# Minibinder variants against mouse bone marrow proteoglycan

The target is the C-type lectin domain of mouse bone marrow proteoglycan.

Target sequence: SVCRRCYRGTLASIHSFSVNFGIQSAVRGINQGQVWIGGRIKGWGRCKRFRWVDGSSWNFAYWAAGQPCPGGGRCVTLCTQGGHWRLSHCVKRRPFICSY

Starting binder sequence: MSLNSAPFELIILEDKNGKRIGAQFINKNGNPIGYFAPSIDPELEELDEFFKKLSKEERLEIAKQKEKRFRYSQLKKFN

This is the structural model for those sequences.
């Protein structure tokens, strides 16, 4: 994978608006763009689904308008300005958030 | 799972030139619960060595500061 590998823990999963806002608020002073979180598209066609790399349930999402966009990639970013999520191609080099 | 139990604090990690090399999320007790890594390929072993040098008390003290920053002059082993 070309998303960054965590030295310890896994790329973060997000299960509520309060945690999403907490992460966004904490990092937006350092970064003004898109950061990797642990969301991924797995499977194909009708078997396509979203999963967290830490294995937790996909029970919350905070997509930007027009997202998830077909053909936009298979990895999920959080935009630090608004906290909304976007798909992005996993090969892109971006900051990332790990949770222990 | 600590990051999914907001709120938490952030400690900004800077090298000797003031370049941000990462950040650590900590809970109210000063225990690390995650981190934010910039995309500029930080040496993971160097970050681990940095985190090992901070005590719980030091992390809490940094988190109380207005700017919540830890400069490389306090670390000496990162660039």
């Amino acid at each position: 994978s070309v998303c960054r590998r965590c030295y310890r823990g896994t790329l973060a999963s997000i299960h509520s608006f309060s945690v999403n806002f907490g992460i966004q608020s904490a990092v937006r002073g350092i970064n003004q763009g898109q950061v990797w979180i642990g969301g991924r598209i797995k499977g194909w066609g009708r078997c396509k689904r979203f999963r967290w790399v830490d294995g937790s349930s996909w029970n919350f999402a905070y997509w930007a308008a027009g997202q998830p966009c077909p053909g936009g990639g298979r990895c999920v970013t959080l935009c630090t300005q608004g906290g909304h999520w976007r798909l992005s191609h996993c090969v892109k080099r971006r900051p990332f958030i790990c949770s222990y | 799972m600590s990051l999914n139990s907001a709120p938490f604090e952030l400690i900004i990690l800077e090298d000797k030139n003031g370049k941000r090399i990462g950040a650590q999320f900590i809970n109210k007790n000063g225990n690390p619960i995650g981190y934010f890594a910039p995309s500029i390929d930080p040496e993971l072993e160097e970050l681990d060595e940095f985190f090992k040098k901070l005590s719980k008390e030091e992390r809490l003290e940094i988190a109380k500061q207005k700017e919540k920053r830890f400069r490389y002059s306090q670390l000496k082993k990162f660039n």

All structures and binding effects described here come from computation rather than measurement.

## The third strand and nearby loops

What happens when the binder's proline 38 is changed to methionine?

Predicted affinity rises. Pro38, in the loop after the third strand, only grazes target Pro95, whereas the longer, flexible methionine lies against both Pro95 and Ile30. This nonpolar contact seems to outweigh binder Arg20's lost contact with target Ile30. The variant becomes the best design so far.

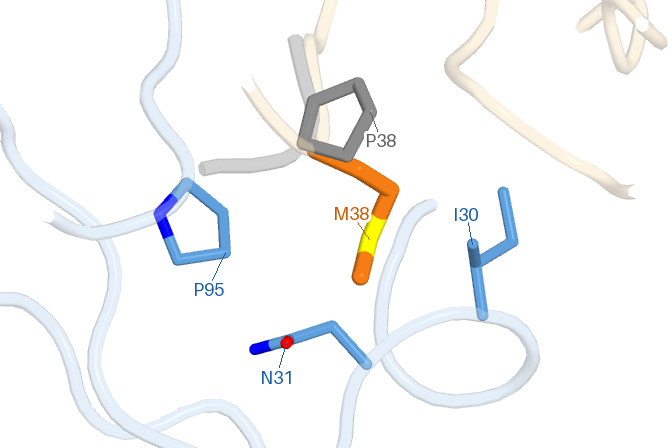
Proline 38 to methionine, with the old side chain gray, the new one orange, and target Ile30, Asn31 and Pro95 blue. Dashes in these pictures mark polar contacts in a single prediction; a bond that most other predictions lack is treated as absent in the text.

How does that design respond to changing phenylalanine 36 to isoleucine and methionine 38 to valine?

Predicted affinity falls sharply, and neither replacement is kept. From the third strand, Phe36 reaches target Val27, Ile30, Asn31, Val35 and Pro95; isoleucine retains only Val27 and Ile30. Val38 scarcely reaches methionine's former partners. The smaller, branched residues probably underfill this patch, though their effects cannot be separated.

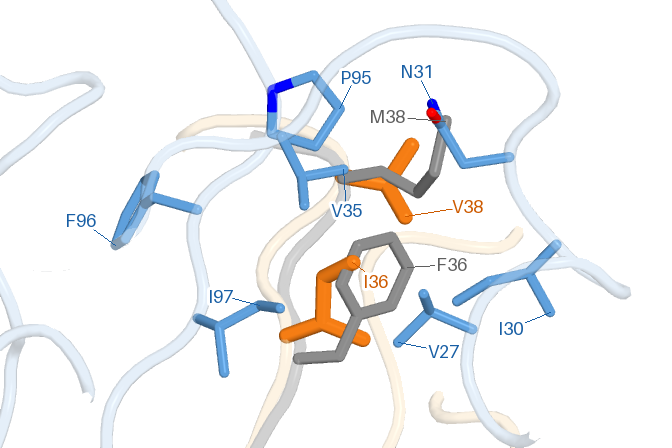
Phenylalanine 36 to isoleucine and methionine 38 to valine, with target Val27, Ile30 and Pro95.

What about arginine 20 to proline together with tyrosine 35 to valine?

The pair is expected to help and is carried forward. Loop residue 20 goes from marginal contact to nothing steady. Binder Val35 keeps the backbone pairing with target Cys98 but gives up tyrosine's contacts with Tyr7 and Phe96, and binder Met38 loosens. Elsewhere, binder Ala6 and Ile12 gain target Val19 and Ile30, respectively. These mixed changes do not clearly explain the gain.

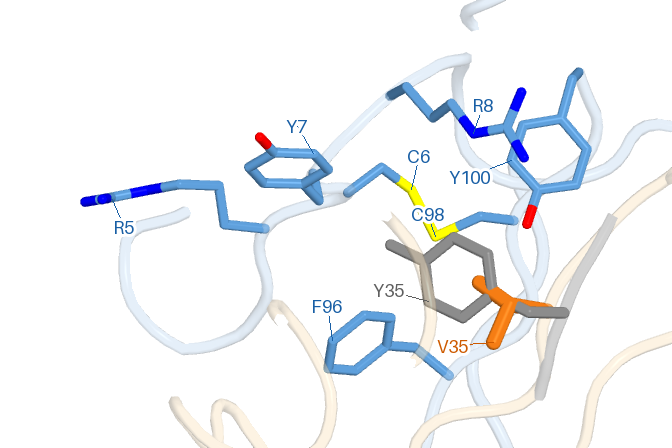
Tyrosine 35 to valine, with target Tyr7, Phe96, Cys98 and Tyr100.

## The first and second strands

Does changing leucine 10 to alanine matter?

Predicted affinity hardly moves, so Leu10 stays. Alanine still touches Ala26 in the target's helix from the first strand. Binder Phe25 joins it there, while binder Ala6 leaves target Val19. A large side chain appears unnecessary at position 10.

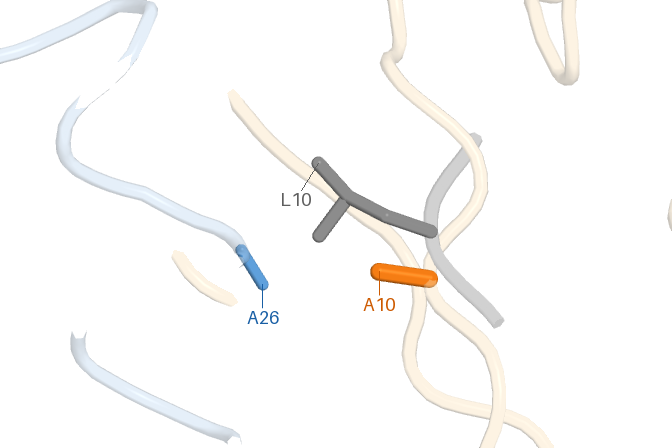
Leucine 10 to alanine, beside target Ala26.

What follows from changing glutamine 24 to arginine on the second strand?

Predicted affinity decreases, and Gln24 is retained. Arginine preserves the hydrogen bond to target Tyr100 and adds packing there. However, binder Asp48 loses its salt bridge to target Arg8 and its hydrogen bond to Tyr100. The added positive charge may disturb this polar network, despite new contacts with target Cys6 and Tyr7.

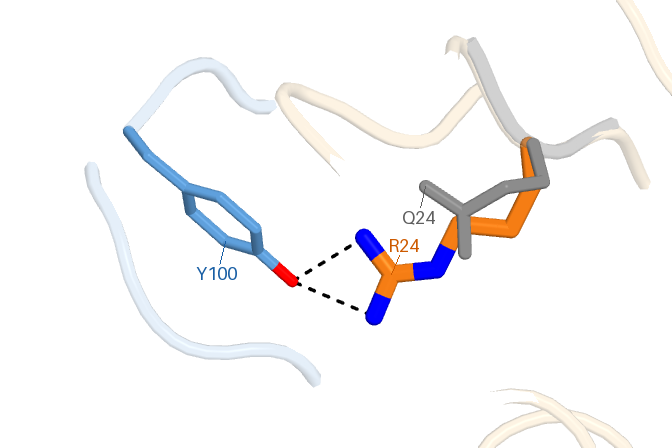
Glutamine 24 to arginine, beside target Tyr100.

## The strand pairing and its flanks

One round changes leucine 3 to lysine, isoleucine 33 to methionine, glycine 34 to serine and aspartate 48 to glycine. What results?

Predicted affinity drops steeply, and the set is discarded. The binder shifts: position 3 leaves target Ser99, position 33 loses its backbone pairing with Tyr100, and Gly48 cannot form the salt bridge to Arg8. Binder Ser34 gains a hydrogen bond to target Ser99, but binder Asn4 loses its own bonds. No single replacement can be blamed.

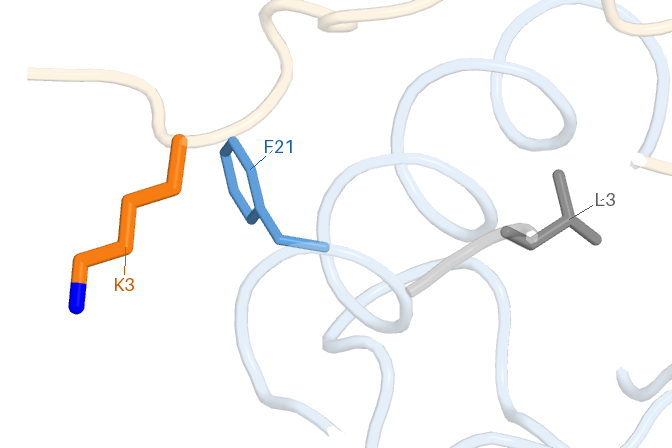
Leucine 3 to lysine near target Phe21, with the old binder laid onto the new pose.

What does changing methionine 38 to isoleucine do on its own?

It is expected to hurt badly, so Met38 stays. Isoleucine rests on target Ile30, which methionine now only skims, while binder Asn4 loses hydrogen bonds to target Ser13 and His15. The local contacts do not explain so large a loss. Branching beside the backbone may suit this loop poorly, which would also fit the round with Val38.

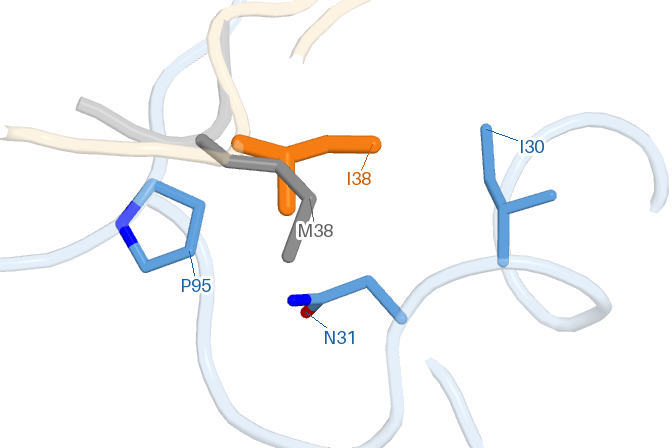
Methionine 38 to isoleucine, with target Ile30, Asn31 and Pro95.

How do serine 5 to asparagine, proline 32 to glycine, valine 35 to glutamate and isoleucine 40 to leucine fare together?

Predicted affinity falls greatly, and none is kept. The variant has no reliably modelled placement, so its contacts are unknown. Previously, binder Pro32 touched target Tyr100, binder Val35 touched Cys98 and Tyr100, and binder Ile40 touched Arg4 and Phe96. A charge on that largely nonpolar surface, or a looser loop at Gly32, could be responsible.

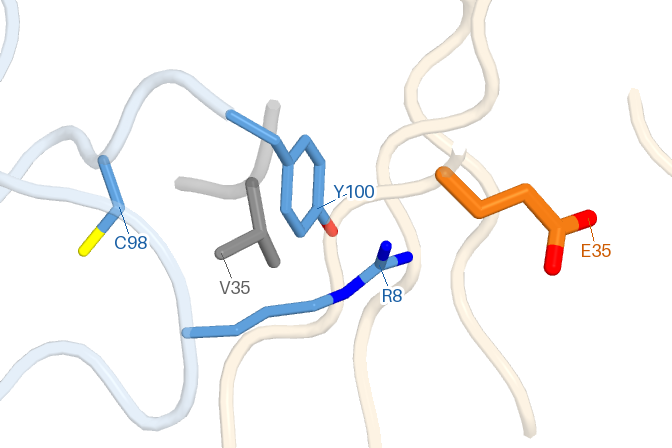
Valine 35 to glutamate near target Arg8, Cys98 and Tyr100, with the variant laid onto the earlier design's pose.

What comes of glycine 34 to leucine, alanine 37 to phenylalanine, glutamate 45 to lysine and glutamate 49 to lysine?

A large decrease in predicted affinity rules the set out. Leu34 reaches target Ile23, Ile97 and Ser99, and Phe37 adds target Tyr7 and Cys98, but binder Leu3 lets go of Ser99. In the binder's helix, Lys45 still meets target Tyr7, and position 49 remains without a steady partner. Crowding, or positive charge near target Arg8, may outweigh the extra packing.

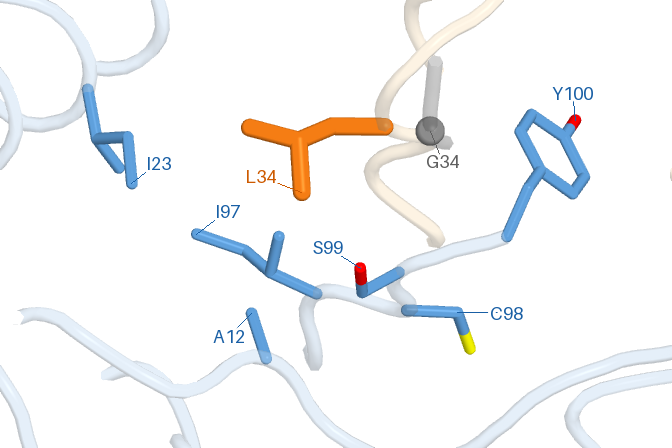
Glycine 34 to leucine, with target Ile23, Ile97 and Ser99.

## The helix and the third strand

What is the effect of valine 35 to tyrosine, isoleucine 40 to proline, aspartate 48 to methionine and lysine 52 to phenylalanine?

Predicted affinity increases, making this the best design so far. Tyr35 regains target Phe96 and its hydrogen bond to the Tyr7 backbone, while Pro40 keeps target Phe96 but not Arg4. Met48 trades aspartate's polar bonds for packing against target Tyr7, and binder Glu49 takes over the Arg8 salt bridge. Phe52 covers target Tyr100 as well as Arg8. Broader nonpolar coverage plausibly helps, but the credit belongs to the whole set.

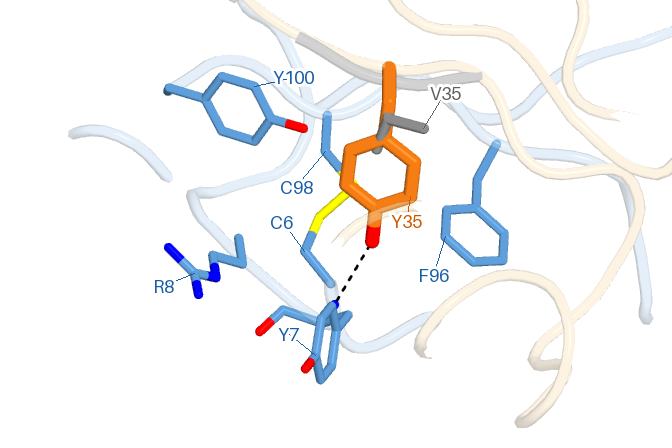
Valine 35 to tyrosine, with target Tyr7, Phe96, Cys98 and Tyr100.

Where does changing phenylalanine 36 to leucine lead?

Predicted affinity stays about level, and Phe36 remains. Leucine holds only target Val27 and Ile30, but binder Met38 picks up target Pro95 and binder Phe25 picks up Ala26. These neighbours may compensate for the missing ring.

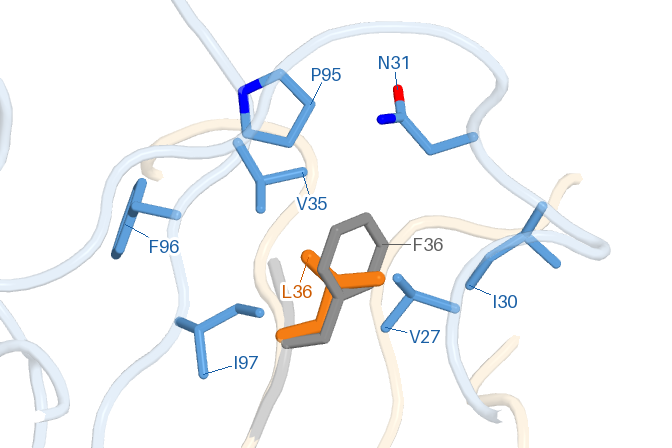
Phenylalanine 36 to leucine, with target Val27, Ile30 and Pro95.

And phenylalanine 36 to tyrosine, paired with glutamate 49 to asparagine?

There is little change in predicted affinity, and the pair is not adopted. Tyrosine keeps most of the ring's contacts and adds a hydrogen bond to target Asn31. Asn49 still engages target Tyr7 and swaps the Arg8 salt bridge for a hydrogen bond. Both may be fair substitutes, or their effects may cancel.

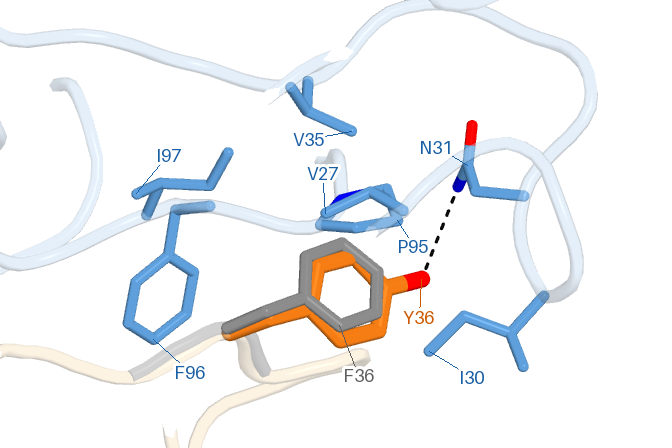
Phenylalanine 36 to tyrosine, with target Val27, Ile30, Asn31 and Ile97.

What happens on changing phenylalanine 52 to tryptophan?

Predicted affinity is essentially unchanged, so Phe52 stays. The larger ring keeps target Arg8 and Tyr100, reaches Tyr7 and forms a hydrogen bond to Tyr100. Phenylalanine may already supply most of the useful coverage.

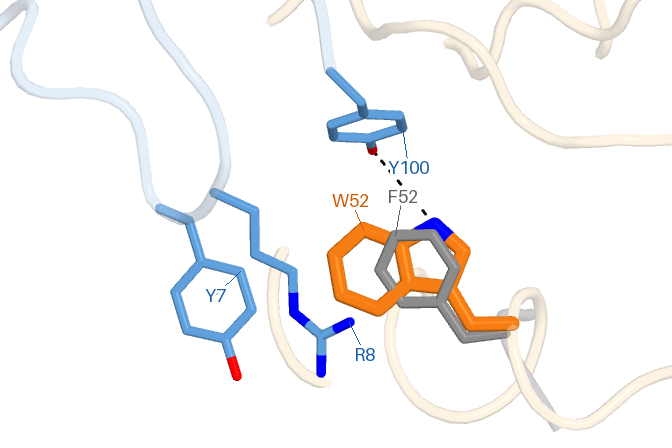
Phenylalanine 52 to tryptophan, with target Tyr7, Arg8 and Tyr100.

## The N-terminal loop, sheet and helix

How does the design take asparagine 4 to aspartate?

Predicted affinity holds roughly steady, and Asn4 is retained. Asparagine lies against target His15 and hydrogen-bonds to the Ser13 and His15 backbone, whereas aspartate merely brushes Val19. Those loop bonds therefore seem to contribute little, perhaps because water can satisfy the same groups.

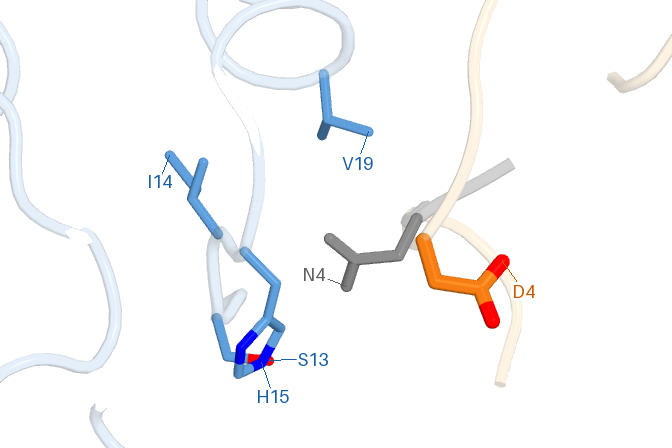
Asparagine 4 to aspartate, with target Ser13, His15 and Val19.

What if a round combines phenylalanine 36 to histidine, alanine 37 to leucine, glutamate 45 to glutamine and phenylalanine 52 to leucine?

The combination is expected to hurt greatly and is dropped. His36 bonds to the target's Phe96 backbone but loses target Asn31, Val35 and Pro95. Leu37 adds target Tyr7, while Gln45 and Leu52 keep their predecessors' partners. A polar ring on a hydrophobic patch is one possible cause. Bulk at position 37 is another, echoing the round with Phe37.

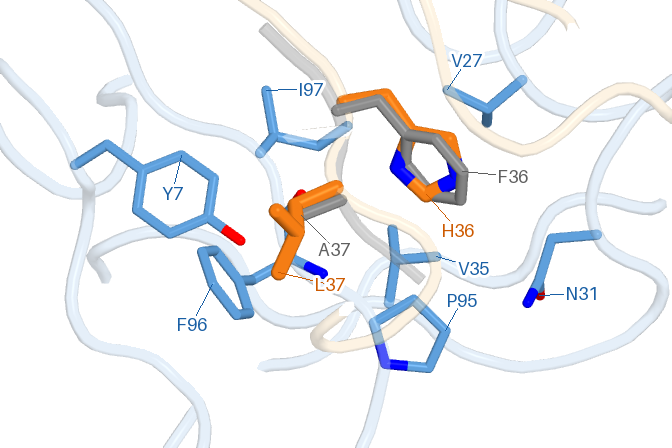
Phenylalanine 36 to histidine and alanine 37 to leucine, with target Tyr7, Val27, Pro95 and Phe96.

What do asparagine 4 to leucine, alanine 23 to tyrosine, proline 32 to phenylalanine and tyrosine 35 to isoleucine do jointly?

Predicted affinity falls, and the best design so far stands. Leu4 settles on target Gly22, Ile23 and Ala26, but binder Phe8 and Leu10 lose those same partners. Tyr23 meets target Ile30, and Phe32 keeps Tyr100. Ile35 lacks tyrosine's hold on target Tyr7 and Phe96. Much of the new packing appears merely to displace existing contacts.

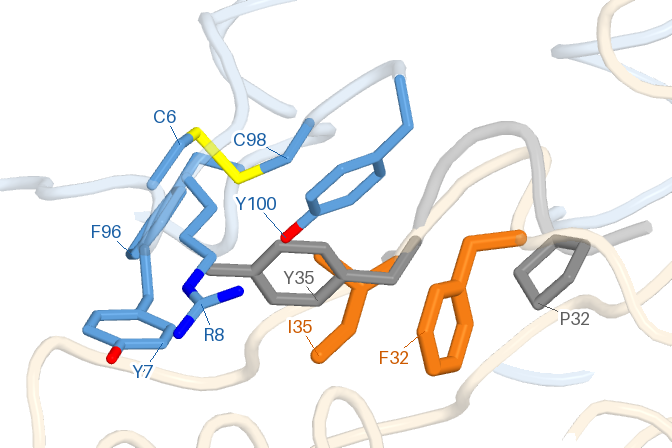
Tyrosine 35 to isoleucine and proline 32 to phenylalanine, with target Tyr7, Phe96, Cys98 and Tyr100.

Does changing phenylalanine 25 to tryptophan make a difference?

It is expected to be about neutral and is not kept. From the second strand, tryptophan extends beyond target Val27 to Ala26 and Ile97, while binder Phe8 loses target Ile23. The gain and loss may balance.

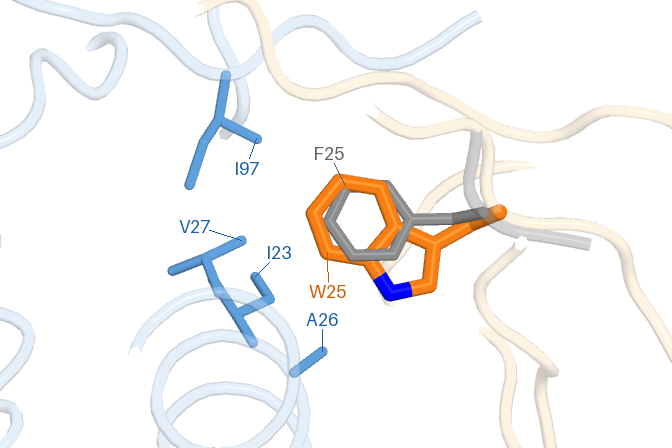
Phenylalanine 25 to tryptophan, with target Ile23, Ala26, Val27 and Ile97.

What is the outcome of phenylalanine 25 to leucine, tyrosine 35 to phenylalanine, methionine 38 to glutamate and methionine 48 to phenylalanine?

Predicted affinity decreases sharply, so all are set aside. Leu25 loses target Val27. Phe35 and Phe48 both spread over more of the target, but without a hydroxyl Phe35 cannot bond to the Tyr7 backbone. Glu38 hydrogen-bonds to target Asn31, yet brings charge near nonpolar Ile30 and Pro95. Any of these changes could contribute.

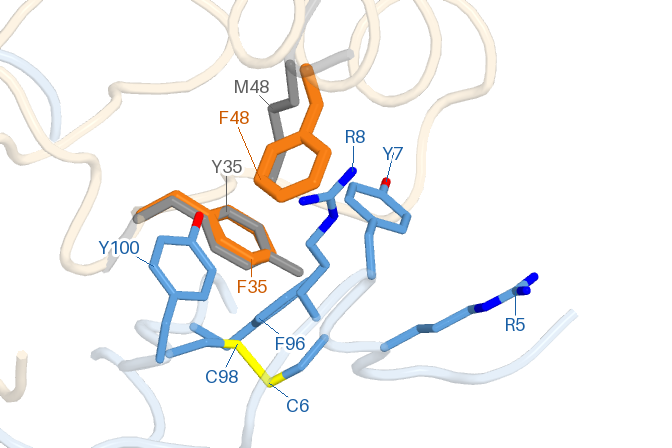
Tyrosine 35 to phenylalanine and methionine 48 to phenylalanine, with target Tyr7, Arg8 and Tyr100.

How do leucine 3 to proline, serine 5 to asparagine, leucine 10 to phenylalanine and glycine 34 to tyrosine play out?

Predicted affinity is much the same, and the set is not carried forward. Where glycine made little contact, Tyr34 spans target Ala12, Val19, Ile23, Ile97 and Ser99. Pro3 gives up target Ser99, position 5 stays free, and Phe10 keeps target Ala26. A large residue can apparently fit at position 34 in this company, though with no net benefit.

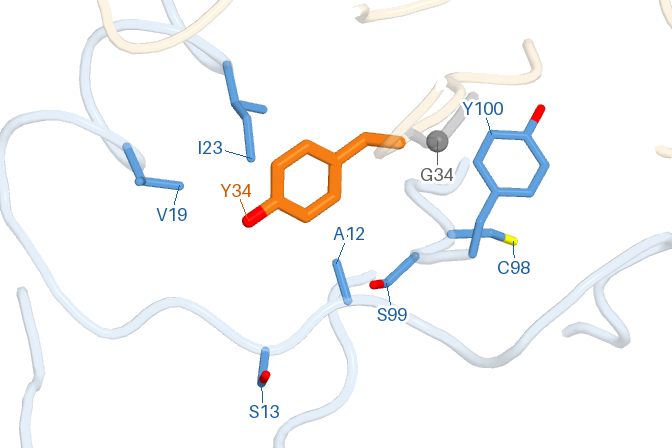
Glycine 34 to tyrosine, with target Ala12, Val19, Ile23 and Ser99.

## The whole interface

The best design overall comes from the round that restores Tyr35, and its predicted affinity is far above that of the start. It carries arginine 20 to proline, proline 38 to methionine, isoleucine 40 to proline, aspartate 48 to methionine and lysine 52 to phenylalanine.

Final binder sequence: MSLNSAPFELIILEDKNGKPIGAQFINKNGNPIGYFAMSPDPELEELMEFFFKLSKEERLEIAKQKEKRFRYSQLKKFN

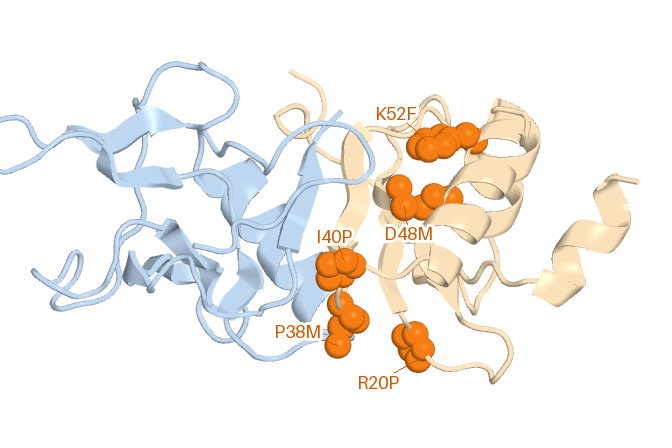
The final complex, with the target pale blue, the binder pale orange and the side chains that differ from the start as orange spheres.

The predictions favor a binder whose third strand pairs, through the backbone of positions 33, 35 and 37, with target Tyr100, Cys98 and Phe96. On one side, position 36 needs a sizeable hydrophobic group against target Val27 and Ile30: phenylalanine and leucine both serve, as does tyrosine alongside Asn49. At position 38, methionine is favored over proline and isoleucine.

On the other side, the predictions favor covering target Tyr7, Arg8, Phe96 and Tyr100 with binder Tyr35, Pro40, Met48 and Phe52 as a group, with a polar partner for Arg8 at position 49. Binder positions 4 and 10 are more forgiving, and tryptophan at 25 or 52 offers no clear gain.

The clearest things to avoid are isoleucine at 38 and arginine at 24. Less certainly, because they appear only in combinations, the predictions also disfavor glutamate at 35 or 38, histidine or isoleucine at 36, bulk at 37, and lysines at 45 and 49. Extra contacts alone do not reliably raise predicted affinity for this target.